Substitutions in a nanobody directed at a DUF4259 protein

The target is a DUF4259 domain-containing protein from Flavobacteriales, possibly a single domain of it: MIVEENYIQKAGGDSADNVNLSDIRKAILELSKMDDEHGAFWVGIFGPEIDEVVLEVHKDLTLIGNFDGTAENEIKKVAKNWNEVESNFELLLNGNLTELKKRLKKN

The starting nanobody, numbered sequentially like the target, is: QVKLEESGGGSVQTGGSLRLTCAASGRTVEDLDSGWFRQAPGKEREFVSGIRYDNGRTGYADSVKGRFTISRDNAKNTVDLQMNSLKPEDTAIYYCAAAEGYARLTRPGYFSYWGQGTQVTVSS

Every structure and every effect on binding described here is predicted by computation, and none is measured.

The first mutant pairs Y102->F with A103->S in the binder's CDR3 and is predicted to be very harmful. In the baseline, the starting design, Y102 lies against target Y7, Q9 and S15 and forms hydrogen bonds to D17 and, through the backbone, to Q9 and W42. Binder A103 only grazes target Y7 and W42. The mutant cannot be placed reliably on the target. Loss of the tyrosine hydroxyl, the likely partner of D17, may contribute, but the serine could also be responsible.

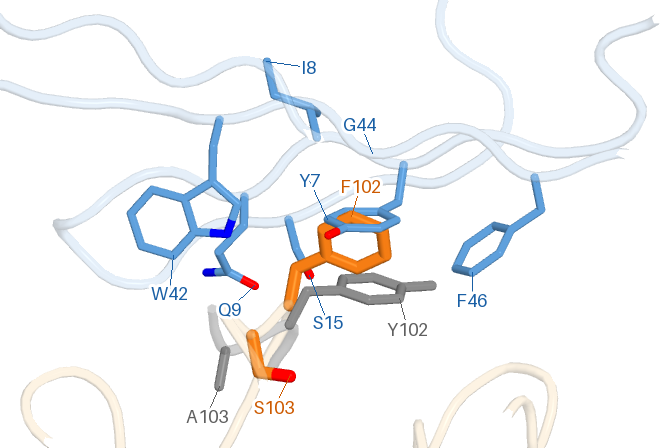
Y102->F and A103->S laid onto the baseline pose near target Y7, Q9 and W42, with old side chains gray, new ones orange and target residues blue. Each close-up shows one of several predicted models, with close polar atoms joined by dashes; a bond that most other predictions lack is treated as absent in the text.

With N55->G in CDR2 and T106->G in CDR3, predicted affinity falls sharply. Binder N55 hydrogen-bonds to target E5, and binder T106 rests on the target loop at G69 and T70. The mutant has no dependable binding mode. Glycine removes both side chains and loosens both loops, so this pair cannot show which loss matters.

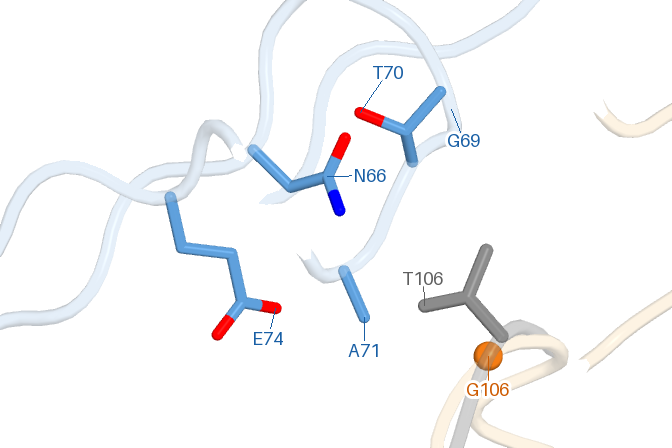
T106->G laid onto the baseline pose near target G69, T70 and A71.

G101->A, in CDR3, is predicted to destabilize the complex severely. Binder G101 makes only slight contact with target Q9, yet adding a methyl group leaves no credible placement for the nanobody. The contacts do not explain this. Perhaps the loop needs a backbone conformation that only glycine adopts easily.

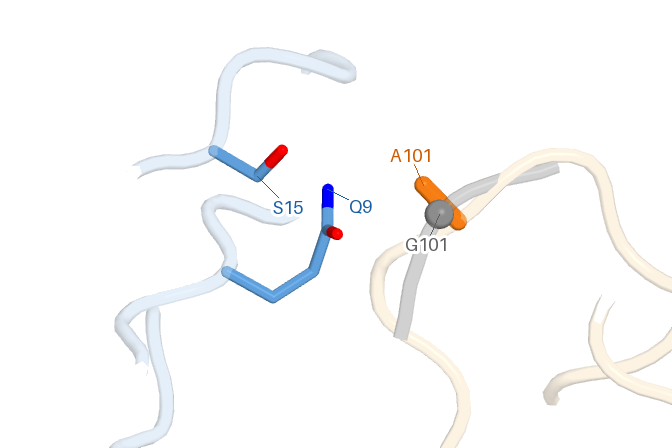
G101->A laid onto the baseline pose near target Q9 and S15.

Y53->L, in CDR2, is computed to be favorable and enters the baseline. The tyrosine only brushes target S15, and the leucine makes no lasting contact. Neighboring binder R52, already hydrogen-bonded to target Y7 and paired with E52, now also lies against Y7 and F46, while binder Y102 leaves S15. The benefit therefore seems indirect, with the smaller residue perhaps letting CDR2 settle.

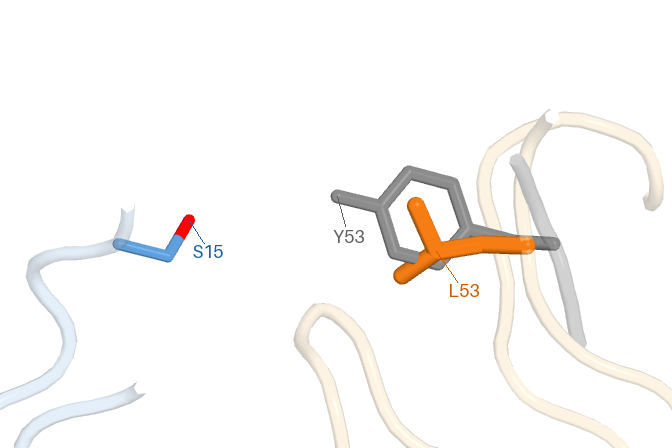
Y53->L beside target S15.

R104->G, in CDR3, is predicted to be harmless, with no clear gain, and the baseline keeps arginine. That side chain covers target W42 and V54 and forms salt bridges with E56 and E74. Glycine offers only a backbone hydrogen bond to target Y7, but the nanobody repositions, and binder L105 gains a backbone hydrogen bond to target E52. These new contacts may offset the losses.

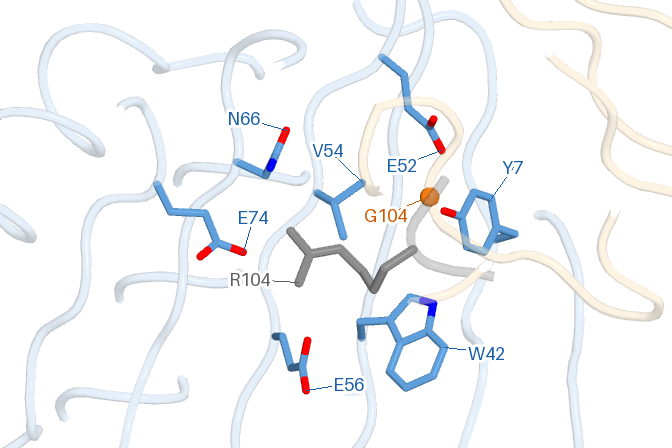
R104->G among target Y7, W42, V54, E56 and E74.

A99->R, near the start of CDR3, is computed to be strongly unfavorable. The alanine has no persistent contact with the target. The arginine just reaches target Q9 and W42 without finding an acidic partner, and binder T106 loses touch with target T70. A long, charged side chain here may disturb the loop while offering little in return.

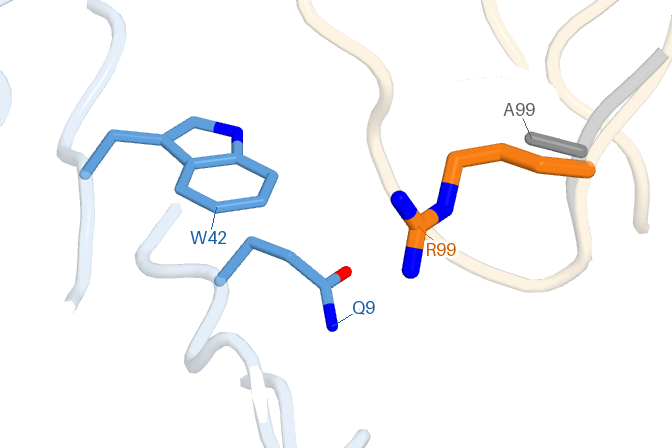
A99->R near target Q9 and W42.

Combining L105->Y and T106->G in CDR3 is predicted to be helpful, and both are carried forward. Leucine skims target E52, and tyrosine extends this light contact to G69 and A71. Threonine sits against target G69, T70 and A71, whereas glycine just grazes A71. Binder R107 adds a salt bridge with target E56 to its existing one with E74, although binder Y110 loses its hydrogen bond to E56 and R52 eases off Y7 and F46. The loop may be fitting the acidic surface differently, but neither substitution can be credited alone.

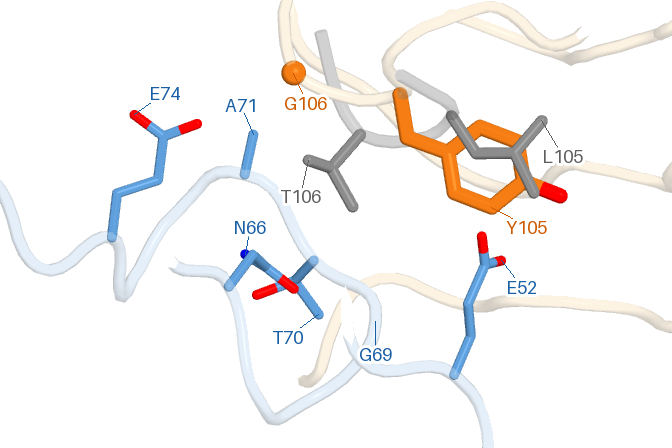
L105->Y and T106->G near target E52, G69, T70 and A71.

When G106->V is made in this new baseline, predicted affinity drops steeply. Valine restores the contacts with target G69, T70 and A71 that threonine had, and the nanobody shifts, bringing framework K65 into a salt bridge with target D51. Added contacts are no guarantee of a better fit. With tyrosine at binder position 105, a branched neighbor may push the loop out of its preferred position.

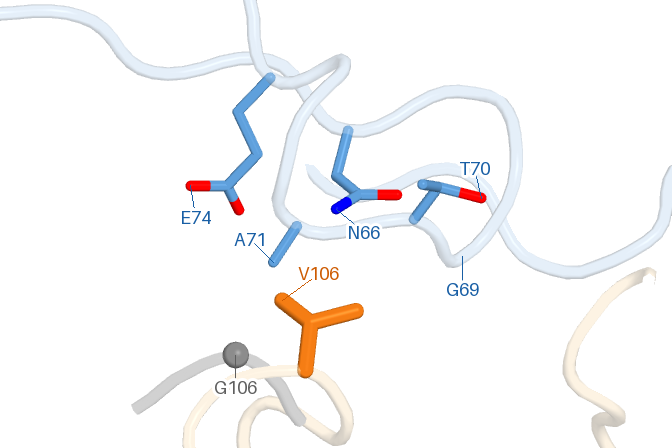
G106->V beside target G69, T70 and A71.

D54->K, in CDR2, is predicted to stabilize the complex and joins the baseline. The aspartate sits near target D17, another negative charge, and lysine turns that likely repulsion into a salt bridge. Binder R52 returns to target F46, and binder R57 gives up salt bridges with target E4 and E5 while gaining a hydrogen bond to the I50 backbone. Charge complementarity is the simplest explanation.

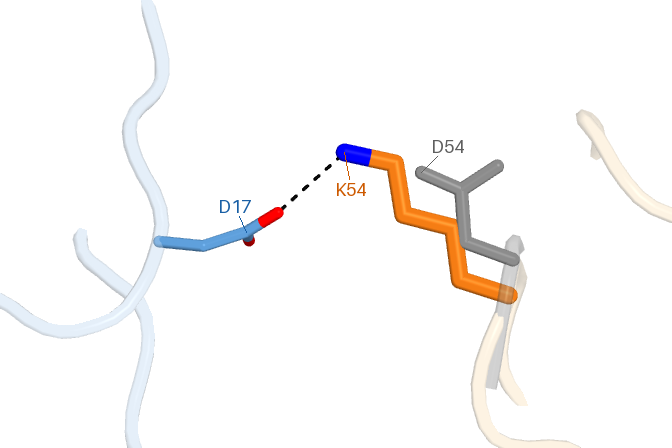
D54->K beside target D17.

A103->G lowers predicted affinity. This CDR3 alanine touches target W42 lightly, and glycine is similarly marginal against Y7 and W42. Binder R57 trades its bond to the target I50 backbone for a salt bridge with E4. The local contacts explain little, though the methyl group may help hold the loop's shape.

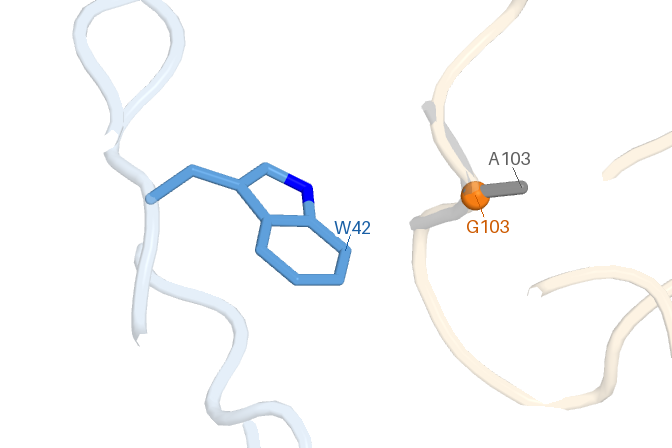
A103->G near target W42.

G106->F is predicted to be highly harmful. Glycine's slight contact with target A71 disappears, and the ring finds no stable partner. Binder R57 again leaves the target I50 backbone, pairing with E4 and E5. Together with the valine mutant, this suggests that the present CDR3 accommodates bulk poorly at position 106.

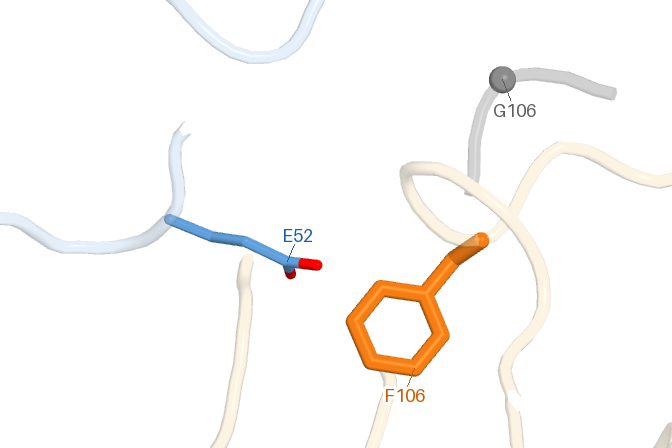
G106->F near target E52, with the baseline binder laid onto the new pose.

The CDR3 pair Y102->D and Y110->M is computed to be very unfavorable. Binder Y102 lies on target Y7 and Q9 and hydrogen-bonds to D17, while Y110 rests against target W42. No trustworthy complex emerges without them. Aspartate would put a negative charge near D17, and both aromatic rings are gone, but these costs cannot be separated.

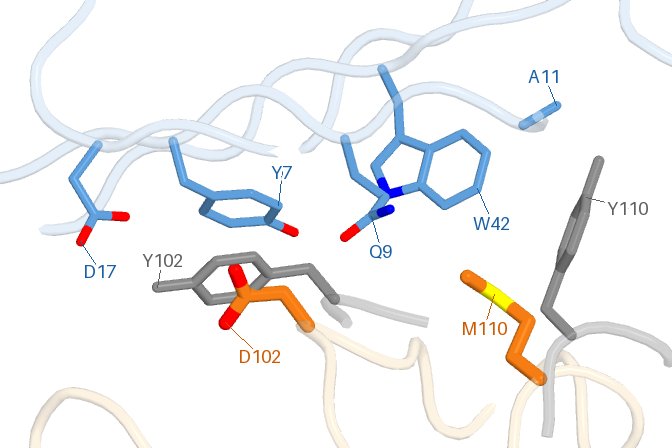
Y102->D and Y110->M near target Y7, Q9, D17 and W42.

N55->G, now on its own, is predicted to destabilize the complex. The hydrogen bond to target E5 vanishes, and glycine supplies nothing in its place. Binder R52 leaves target F46, and binder R57 exchanges the G47 and I50 backbone for E4 and E5. The asparagine may thus help position the rest of CDR2.

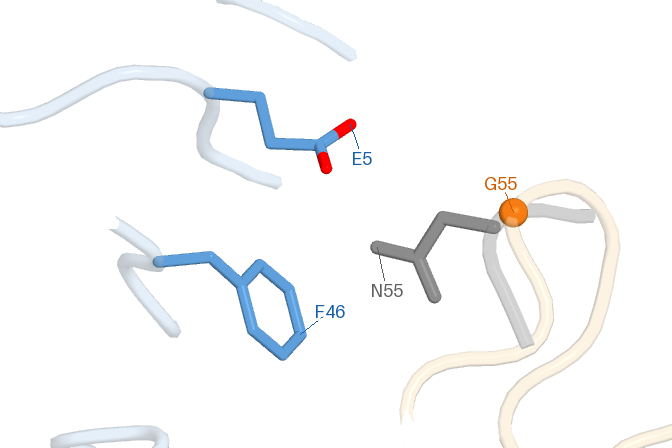
N55->G near target E5 and F46.

For R104->G together with Y105->F, the predicted loss of affinity is large. The binder gives up arginine's contacts with target W42, V54, E56 and E74, and glycine only brushes Y7. Phenylalanine grazes target E52 and G69, where tyrosine grazed G69 and A71. Binder R52 also loses its hydrogen bond to target Y7. Because R104->G was neutral in an earlier baseline, the cause could be the missing hydroxyl, the changed background or the combination.

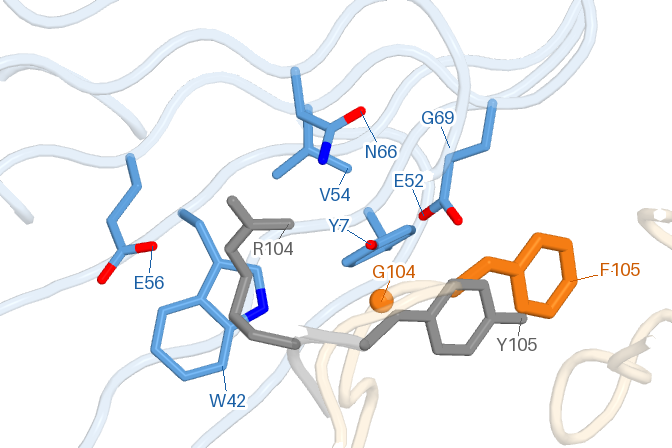
R104->G and Y105->F near target Y7, W42, E52, E56 and G69.

R52->H, in CDR2, is predicted to destabilize the complex greatly. Arginine hydrogen-bonds to target Y7, lies on F46 and forms a salt bridge with the target's E52. Histidine touches all three and hydrogen-bonds to E52, but it is shorter and mostly uncharged. The salt bridge goes, as do the links from binder K54 to target D17 and from binder R57 to the G47 and I50 backbone. Reach and charge both appear to matter.

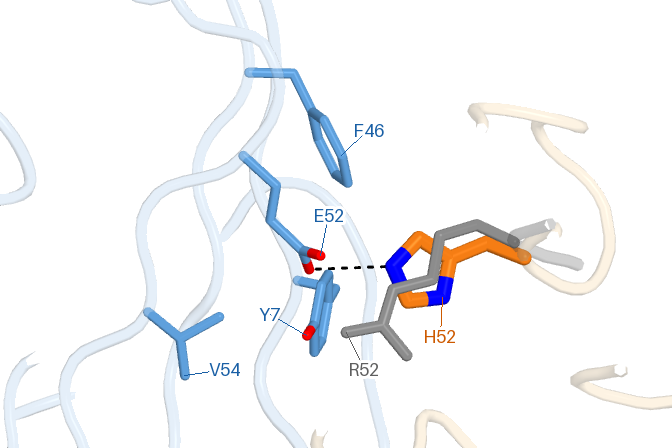
R52->H among target Y7, F46 and E52.

R52->N is computed to be strongly unfavorable as well. Arginine's contacts with target Y7, F46 and E52 give way to a model with no reliable docking position. Asparagine is polar but short and neutral, which supports the same inference.

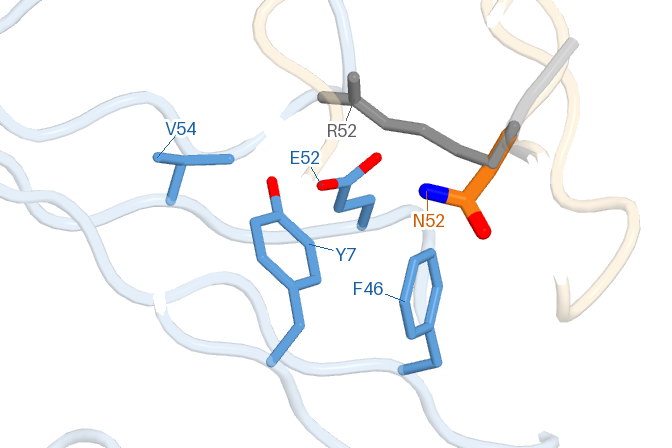
R52->N laid onto the baseline pose near target Y7, F46 and E52.

R57->E, also in CDR2, brings a steep fall in predicted affinity. Arginine lies on target F46 and hydrogen-bonds to the backbone of G47 and I50. With glutamate the nanobody binds in another orientation, where the new residue touches target A11 and sits near the similarly charged E56. A carboxylate cannot donate hydrogen bonds as arginine does, and it probably suits this acidic surface poorly.

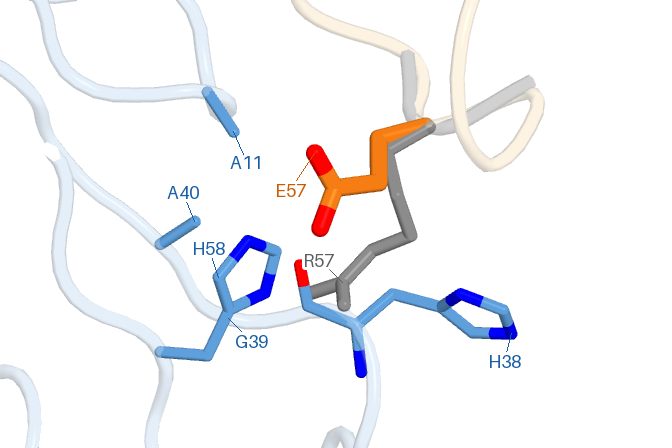
R57->E near target A11, H38, G39 and A40, with the baseline binder laid onto the new pose.

N55->R in CDR2 with R104->M in CDR3 is predicted to be harmful. At binder position 55, a hydrogen bond to target E5 becomes a salt bridge. Methionine lies against target W42 and E56 but cannot keep arginine's salt bridges with E56 and E74. Binder R57 once more leaves the target G47 and I50 backbone for E4 and E5. The new charge pairs apparently do not repay these losses, though either substitution could be responsible.

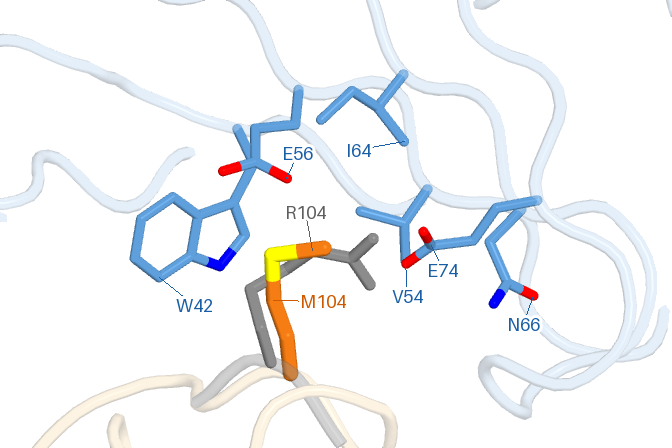
R104->M near target W42, V54, E56 and E74.

The best design carries Y53->L, D54->K, L105->Y and T106->G. It is predicted to bind far better than the starting nanobody, with a confidently modelled interface, and its sequence is: QVKLEESGGGSVQTGGSLRLTCAASGRTVEDLDSGWFRQAPGKEREFVSGIRLKNGRTGYADSVKGRFTISRDNAKNTVDLQMNSLKPEDTAIYYCAAAEGYARYGRPGYFSYWGQGTQVTVSS

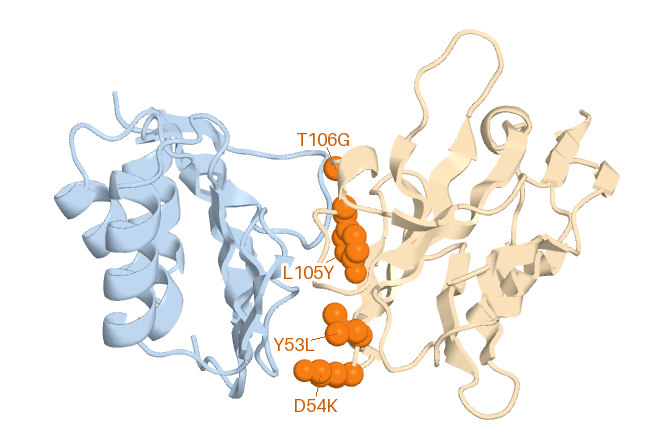
The final complex, with the target pale blue, the binder pale orange and side chains that differ from the start shown as orange spheres.

For this target, the predictions favor positive charges placed against an acidic surface, with aromatic contacts alongside. In CDR2 they favor arginine at 52 for target Y7, F46 and E52, lysine at 54 for D17, asparagine at 55 for E5, and arginine at 57 for F46 and the G47 and I50 backbone. Leucine is preferred to tyrosine at binder position 53. In CDR3, Y102 meets target Y7, Q9 and D17, Y110 meets W42, and R104 and R107 pair with E56 and E74. The evidence is weaker here, since the two tyrosines are changed only in double mutants, R107 is untested and R104 is dispensable in one background.

The predictions also favor keeping binder A99, G101 and A103 as they are, and pairing Y105 with G106. They disfavor acidic residues at binder positions 54 and 57, shorter neutral ones at 52, glycine at 55, and added bulk at 99, 101 or 106, even where a larger side chain touches more of the target.